The target is a CdiI immunity protein domain-containing protein from Sphingomonas.

Target sequence: MTHSLTSTEQVLGGYLHQDWPGEFSTVDAAVAAMINAEPRSLREAAVSEIDALLARETDEARLRTILTDEAGCYYNPASEGSSYRDWLSGLVVRLAR

Starting nanobody, numbered sequentially along its chain: QVQLVESGGGLVQAGGSLRLSCAASRSDVNIRLMGWYRQAPGKQRELVADILDTGSTYYADSVKGRFTIARDNAKNTAYLQMNSLKPEDTAVYYCNAIDETNPEDELWGQGTQVTVSS

Structure prediction before any mutation:
Amino acid sequence: MTHSLTSTEQVLGGYLHQDWPGEFSTVDAAVAAMINAEPRSLREAAVSEIDALLARETDEARLRTILTDEAGCYYNPASEGSSYRDWLSGLVVRLAR
Amino acid sequence: QVQLVESGGGLVQAGGSLRLSCAASRSDVNIRLMGWYRQAPGKQRELVADILDTGSTYYADSVKGRFTIARDNAKNTAYLQMNSLKPEDTAVYYCNAIDETNPEDELWGQGTQVTVSS
Repeated sequence: MTHSLTSTEQVLGGYLHQDWPGEFSTVDAAVAAMINAEPRSLREAAVSEIDALLARETDEARLRTILTDEAGCYYNPASEGSSYRDWLSGLVVRLAR
Repeated sequence: QVQLVESGGGLVQAGGSLRLSCAASRSDVNIRLMGWYRQAPGKQRELVADILDTGSTYYADSVKGRFTIARDNAKNTAYLQMNSLKPEDTAVYYCNAIDETNPEDELWGQGTQVTVSS
């Protein structure tokens, strides 16, 4: 089962884009800006996509490639000592709020 | 109407532990998200921990590794285990929940005082 990351791209790609450190001082600031700007229906659609991704992908290198290429997310959680799996698991909770 | 019933607060010495509980008054509704906020005197209310109906969790940096949130979906009840408590954890802790069908109308408990003495 493979799901599109279209909604995930919309909530991440415009905020954690290739040059995101020039716009946001931290990843948390970028996520907070997204939550304040994007509608709940889009954020919930992204939650569904990310949950499906995490259910089908166990490999961190695959998650990195997918998040970068399909969701336009250039933040790498390893830069702060985390994994994509751990970071995405916390992110879905913030998106659902 | 869904109401949140909180319990478990109190006074504890630094390094001690407390366990908070928050139960929704109805078990026949889907509670999407349950969690706790806290507010110390003179400070803004801050998110402490959240848990989704799927079991995914989020913690504020200040409590990671010390606090654990869990839930029993059959009872619509969440639990916050607070270990290694510090005086700066002193606050009123408010249970918060989001009903799946009314996500814009968040549910709030009345608050539970937690006091950590040095």

Every structure and binding outcome here is a computational prediction, not a laboratory measurement.

## R32N and L52I

Would the R32N/L52I variant bind better or worse than the starting nanobody, the running best at the outset? Far worse, by prediction. In CDR1, R32 forms a salt bridge with target E44, while the shorter, neutral asparagine finds no lasting partner. In CDR2, L52 lies against target V92, V93 and A96, but isoleucine keeps only V93. Either loss could contribute, and a new contact between binder L33 and target A96 does not compensate.

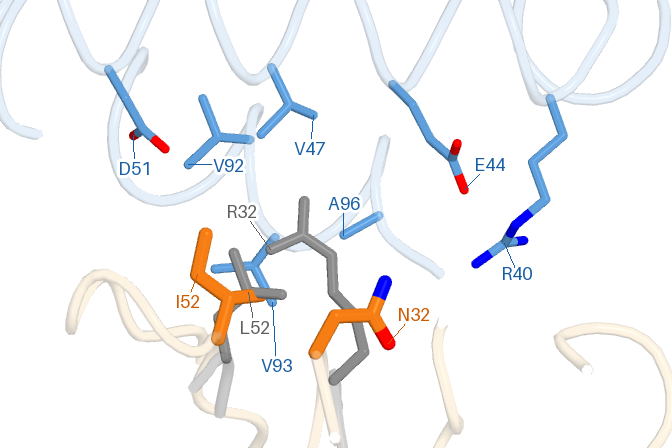
L52I and R32N near target E44, V92, V93 and A96, with old side chains gray, new ones orange and target residues blue. Here and below, any dashes link polar atoms that lie close in one sampled model; only those that persist from model to model count as bonds in the text.

## L33Q and S56N

Is the L33Q/S56N variant predicted to be better, worse or tied? Worse. In CDR1, L33 rests against target R97. Glutamine keeps that contact, reaches A96 and hydrogen-bonds to the backbone of V93, while CDR2 position 56 only grazes the target before and after. However, binder Y37 loses its hydrogen bond to target R97, and like charges draw close, including binder R32 and target R40. These changes may outweigh the added contacts.

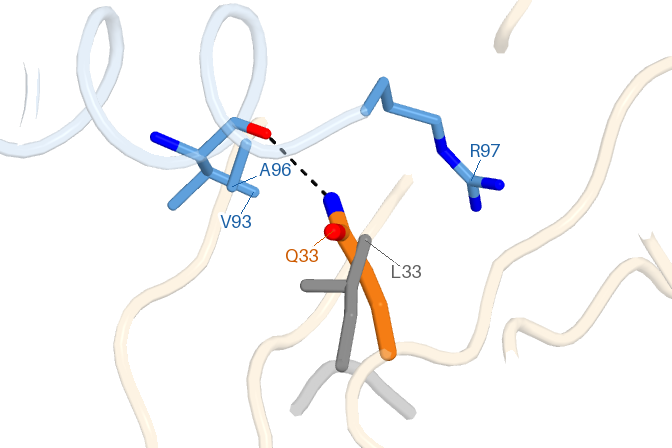
L33Q beside target V93, A96 and R97.

## P103Q

Honestly, is P103Q bad news for binding? Yes, predicted binding suffers. The proline ring in CDR3 sits against target R40, whereas glutamine makes no steady contact. Binder I98 also comes away from target R97. Proline restricts the backbone, so it may help shape the loop as well as supply a packing surface.

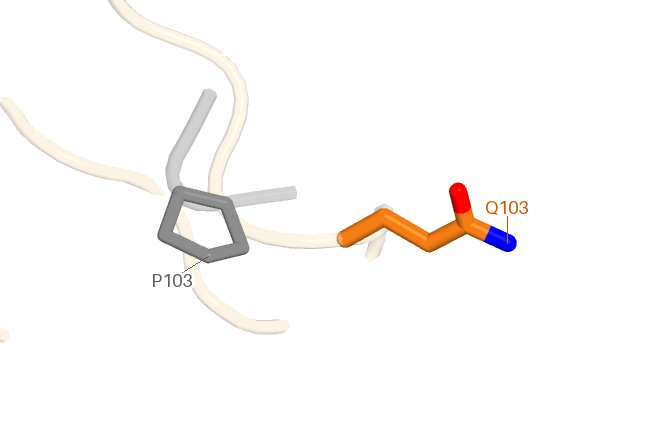
P103Q, with the old binder laid onto the new pose and no target residue close enough to draw.

## I98G

Would I98G bind better or worse than the running best? Far worse, the prediction says. Isoleucine in CDR3 leans on target R97, and glycine has no side chain to take its place. Binder S56 settles against target S89, but the likely cost is a gap beside R97, perhaps with a looser loop.

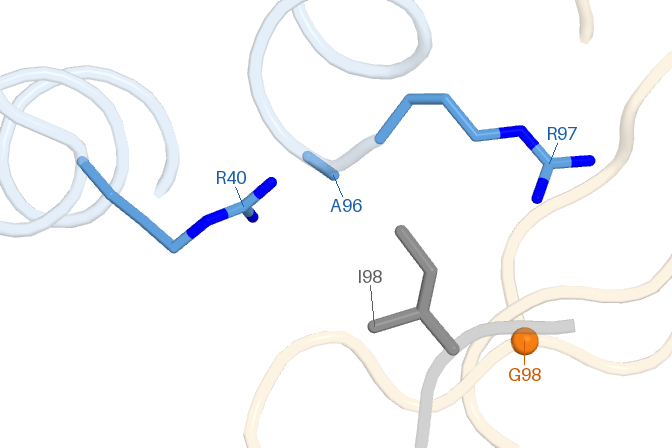
I98G near target R40, A96 and R97.

## D99E, E104G and D105E

Which describes the D99E/E104G/D105E variant: better, worse or a tie? Worse, as computed. All three mutations lie in CDR3, where positions 99 and 105 have no steady target contact before or after. E104 forms a salt bridge with target R40, which glycine merely brushes. Losing that charge pair is the plausible cause, though it is not tested alone.

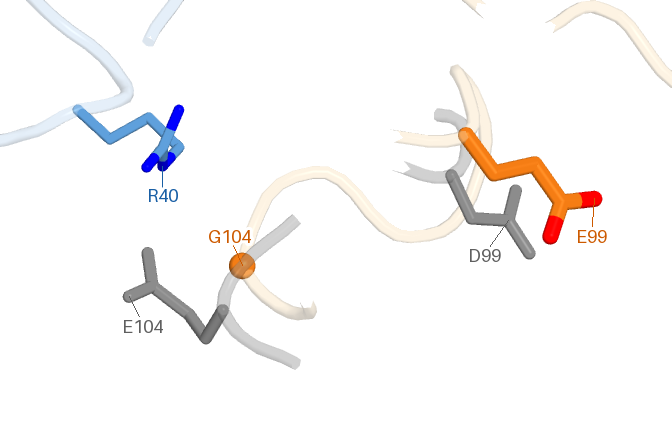
E104G and D99E, shown with target R40.

## Y58W, I98K and E106D

Do Y58W, I98K and E106D together spell trouble? No, predicted binding improves, and this variant becomes the running best. In CDR2, tryptophan covers target G90, V93 and R94 as tyrosine does, but with a broader ring. K98 keeps the packing against target R97, although its charge lies near both R40 and R97. CDR3 position 106 still only skims R97, and binder D61 approaches the like-charged target D28. A better fit for the larger ring could offset these repulsions, but no single mutation can be credited.

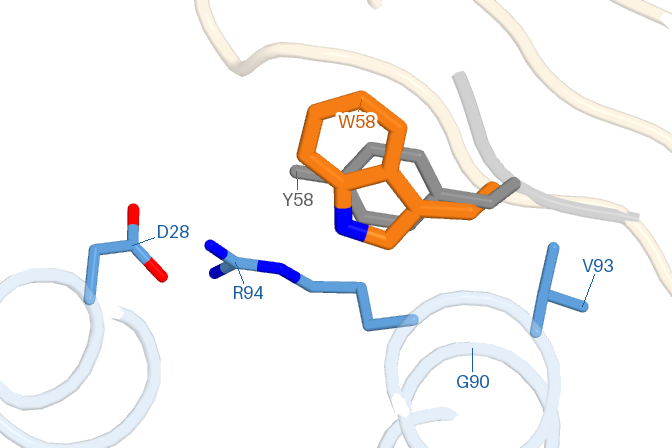
Y58W with target D28, G90, V93 and R94.

## G35R and W58L

Would the G35R/W58L variant fare better or worse than the running best? It is predicted to be far worse. No reliable bound arrangement emerges, so the new contacts are unknown. G35 in CDR1 lies at the fringe of target R97, where arginine would add bulk and a like charge. Leucine removes the flat ring covering target G90, V93 and R94. Either could be responsible.

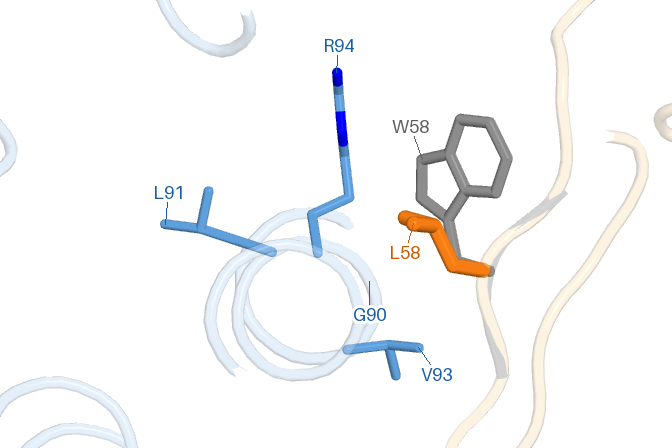
W58L laid onto the earlier design's pose, near target G90, V93 and R94.

## G35L, W58H and D106N

Better, worse or tied: where does the G35L/W58H/D106N variant land? Far worse in the prediction, with its placement on the target uncertain. Leucine adds bulk at position 35 near target R97, asparagine removes a negative charge near the same residue, and histidine offers a smaller ring to target G90, V93 and R94. Crowding or lost coverage is possible, but the causes cannot be separated.

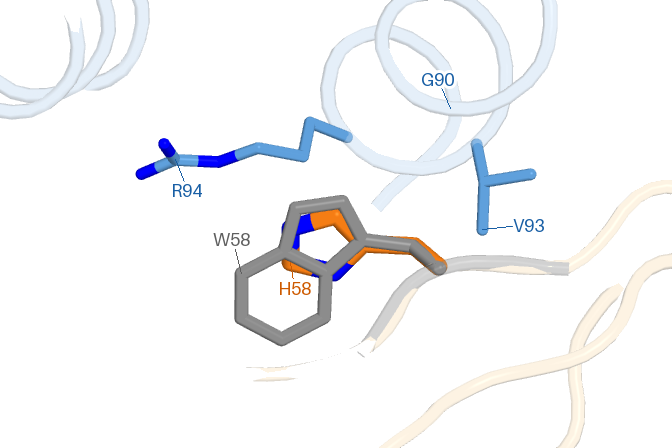
W58H laid onto the earlier design's pose, beside target G90, V93 and R94.

## L33F

Is L33F bad news? Yes, predicted binding falls sharply. Phenylalanine extends leucine's contact with target R97 to V93 and A96. Meanwhile, binder L52 loses target V92 and A96, and binder P103 loses target R40. The ring seems too bulky for this spot, making its own contacts at the expense of others.

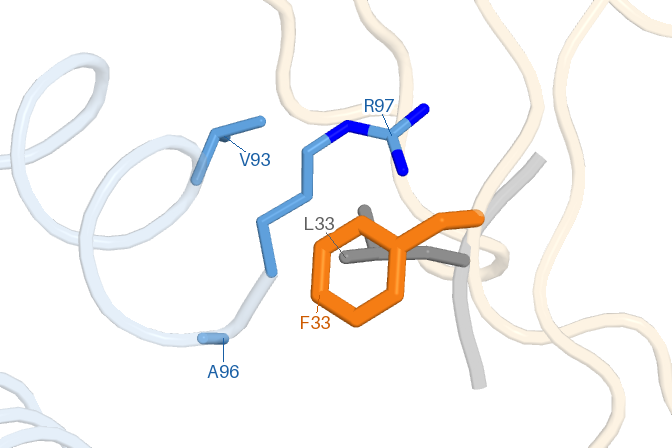
L33F against target V93, A96 and R97.

## W58H and P103Y

Would the W58H/P103Y variant bind better or worse than the running best? Far worse, as modelled. Histidine retains target G90, V93 and R94 and adds a hydrogen bond to R97, while tyrosine takes over proline's contact with target R40. Binder N96 loses its own hydrogen bond to R97, but some like charges separate, so the contacts do not readily explain so large a drop. The smaller ring at 58 or the loss of proline's rigidity may matter.

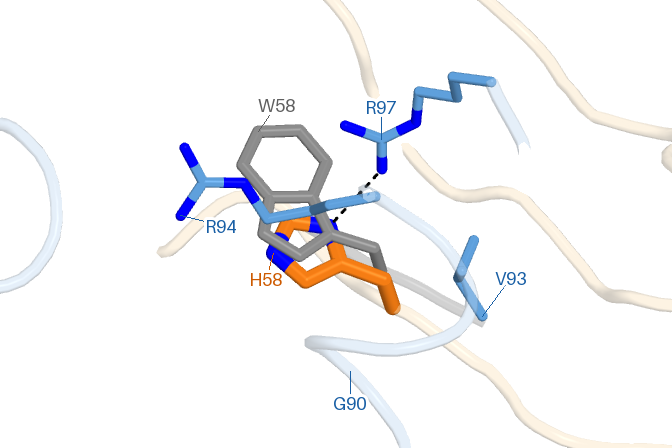
W58H with target G90, V93, R94 and R97.

## W58R

Does W58R count as better, worse or a tie? Far worse by prediction, and the nanobody has no dependable pose. A flexible, positive side chain replaces the broad ring over target G90, V93 and R94. Lost packing and repulsion from R94 are both plausible. As a lone mutation, it shows how sensitive position 58 is.

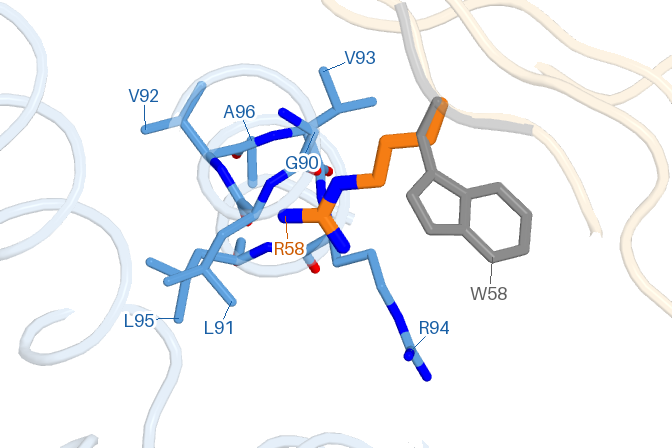
W58R laid onto the earlier design's pose, near target G90, V93 and R94.

## I51L

Does I51L hurt binding? No, the predicted effect is about neutral, and the running best stays. Both isoleucine and leucine at this CDR2 position make only glancing contact with target V93. Binder L52 loses its packing on V93 at little apparent cost. Position 51 seems peripheral enough to accept a similar hydrophobic side chain.

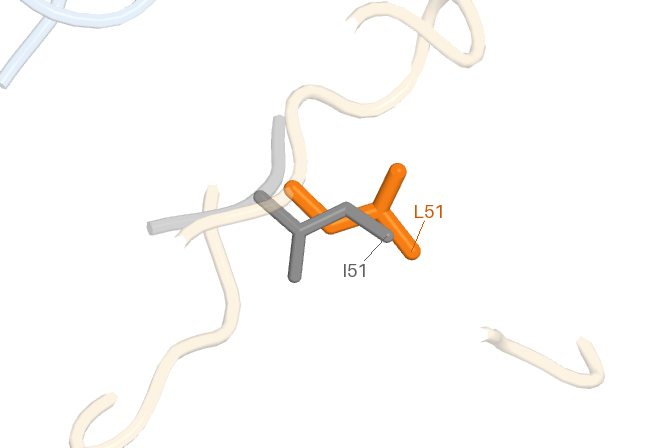
I51L, with no target residue close enough to draw.

## R32D and T57S

Would the R32D/T57S variant bind better or worse than the running best? The prediction is far worse. Aspartate reverses the charge at position 32 and loses the salt bridge to target E44. In CDR2, serine skims target S89, G90 and V93 just as threonine does. A new salt bridge from binder D106 to target R97 does not rescue the variant. Both variants that replace R32 fare badly, which suggests its bridge matters, though each carries a second mutation.

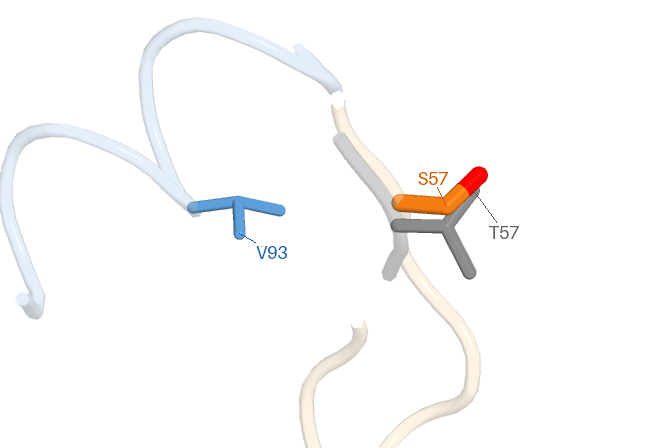
T57S near target V93.

## I51V and D99P

Is the I51V/D99P variant better, worse or level? Better, as computed, and both mutations carry forward in the new running best. Valine gives up isoleucine's faint touch on target V93, and position 99 has no steady target contact as aspartate or proline. The contacts do not explain the gain. Proline might stiffen CDR3 in a useful shape, but that is conjecture.

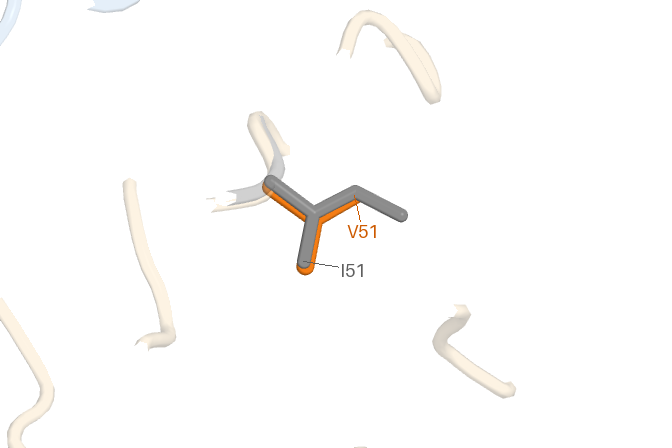
I51V, with no target residue near enough to be shown.

## K98G

Frankly, is K98G bad for binding? Yes, the predicted loss is large. Glycine removes the positive charge near target R40 and R97, but also the packing against R97. Together with I98G, this suggests that having a substantial side chain here matters more than avoiding the like charge.

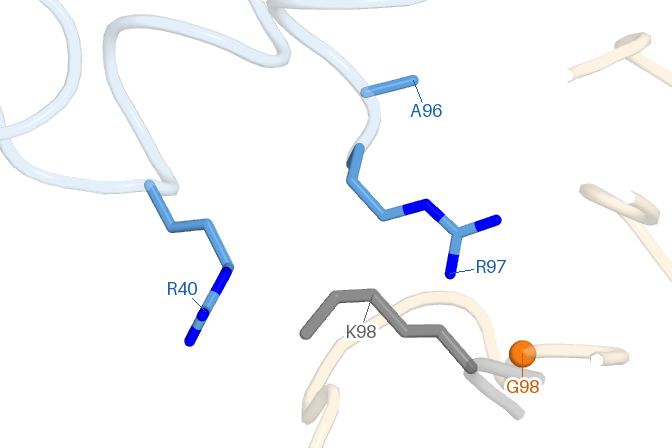
K98G near target R40, A96 and R97.

## L33R and W58Q

Would the L33R/W58Q variant do better or worse than the running best? Far worse, by prediction, with no trustworthy pose to inspect. L33 lies against target A96 and R97, where arginine would bring extra length and a repelling charge. Glutamine removes the aromatic surface over target G90, V93 and R94. Either mutation could unsettle the interface.

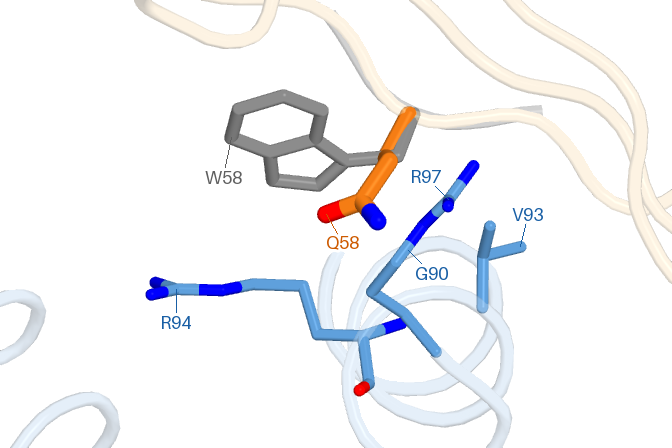
W58Q laid onto the earlier design's pose, with target G90, V93, R94 and R97.

## L52I and P103L

Better, worse or a tie for the L52I/P103L variant? Worse, as modelled. Position 52 trades its contact with target V92 for V93, and leucine at 103 loses proline's contact with target R40, although binder K98 now rests against R40. The result fits the drop with P103Q, but L52I may share the responsibility.

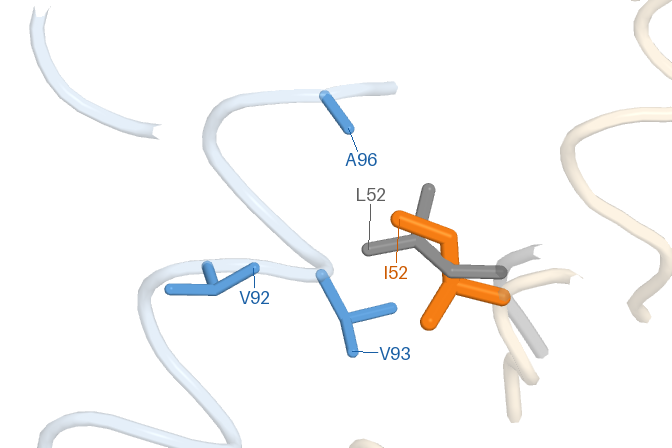
L52I beside target V92, V93 and A96.

## S56R

Is S56R bad news for binding? No, predicted binding rises, and it becomes the running best. Serine in CDR2 only brushes target S89, V92 and V93. Arginine forms a salt bridge with target D51, hydrogen-bonds to S89 and lies against S89 and V92. Its length and positive tip probably explain the gain, reaching an acidic partner that neither serine nor the earlier asparagine engages.

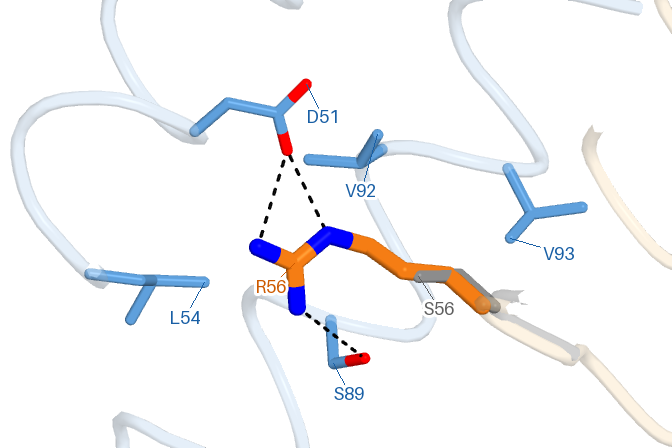
S56R with target D51, L54, S89, V92 and V93.

## What the target wants

The best design overall carries I51V, S56R, Y58W, I98K, D99P and E106D. It is predicted to bind far better than the starting nanobody, with a confidently modelled interface.

Final sequence: QVQLVESGGGLVQAGGSLRLSCAASRSDVNIRLMGWYRQAPGKQRELVADVLDTGRTWYADSVKGRFTIARDNAKNTAYLQMNSLKPEDTAVYYCNAKPETNPEDDLWGQGTQVTVSS

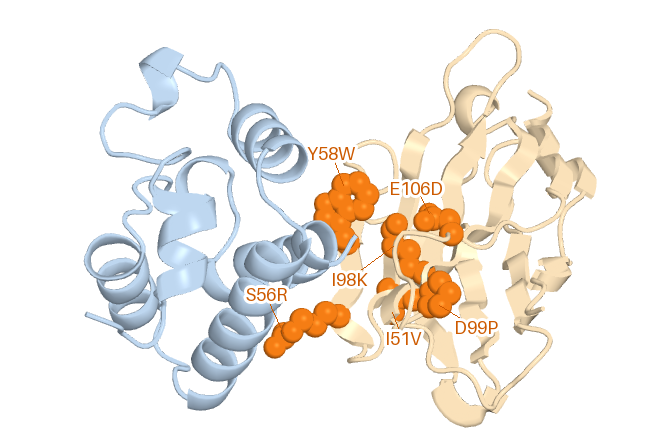
The whole final complex, with the target pale blue, the binder pale orange and side chains that differ from the start as orange spheres.

The predictions favor a binder that surrounds target R97. Binder D50 supplies a salt bridge, Y37 and N96 supply hydrogen bonds, and L33, Y37, L47 and K98 pack against it. D50, Y37, N96 and L47 are never mutated, so their roles rest on the modelled structure alone. Position 33 suits leucine's moderate size, and position 98 needs a substantial side chain such as isoleucine or lysine.

Over target G90, V93 and R94, the predictions favor a large aromatic residue at binder position 58, tyrosine or tryptophan. Around this patch they favor complementary charges: binder R56 for target D51, R32 for E44, and E104 for R40, with P103 also resting against R40.

They argue against glycine at binder position 98, phenylalanine at 33, arginine at 58 and glutamine at 103. With less certainty, because other mutations accompany them, they also discourage smaller side chains at 58, bulk at 35, isoleucine at 52 and loss of the charges at 32 or 104. An added contact is no guarantee of better predicted binding, especially when it displaces existing ones.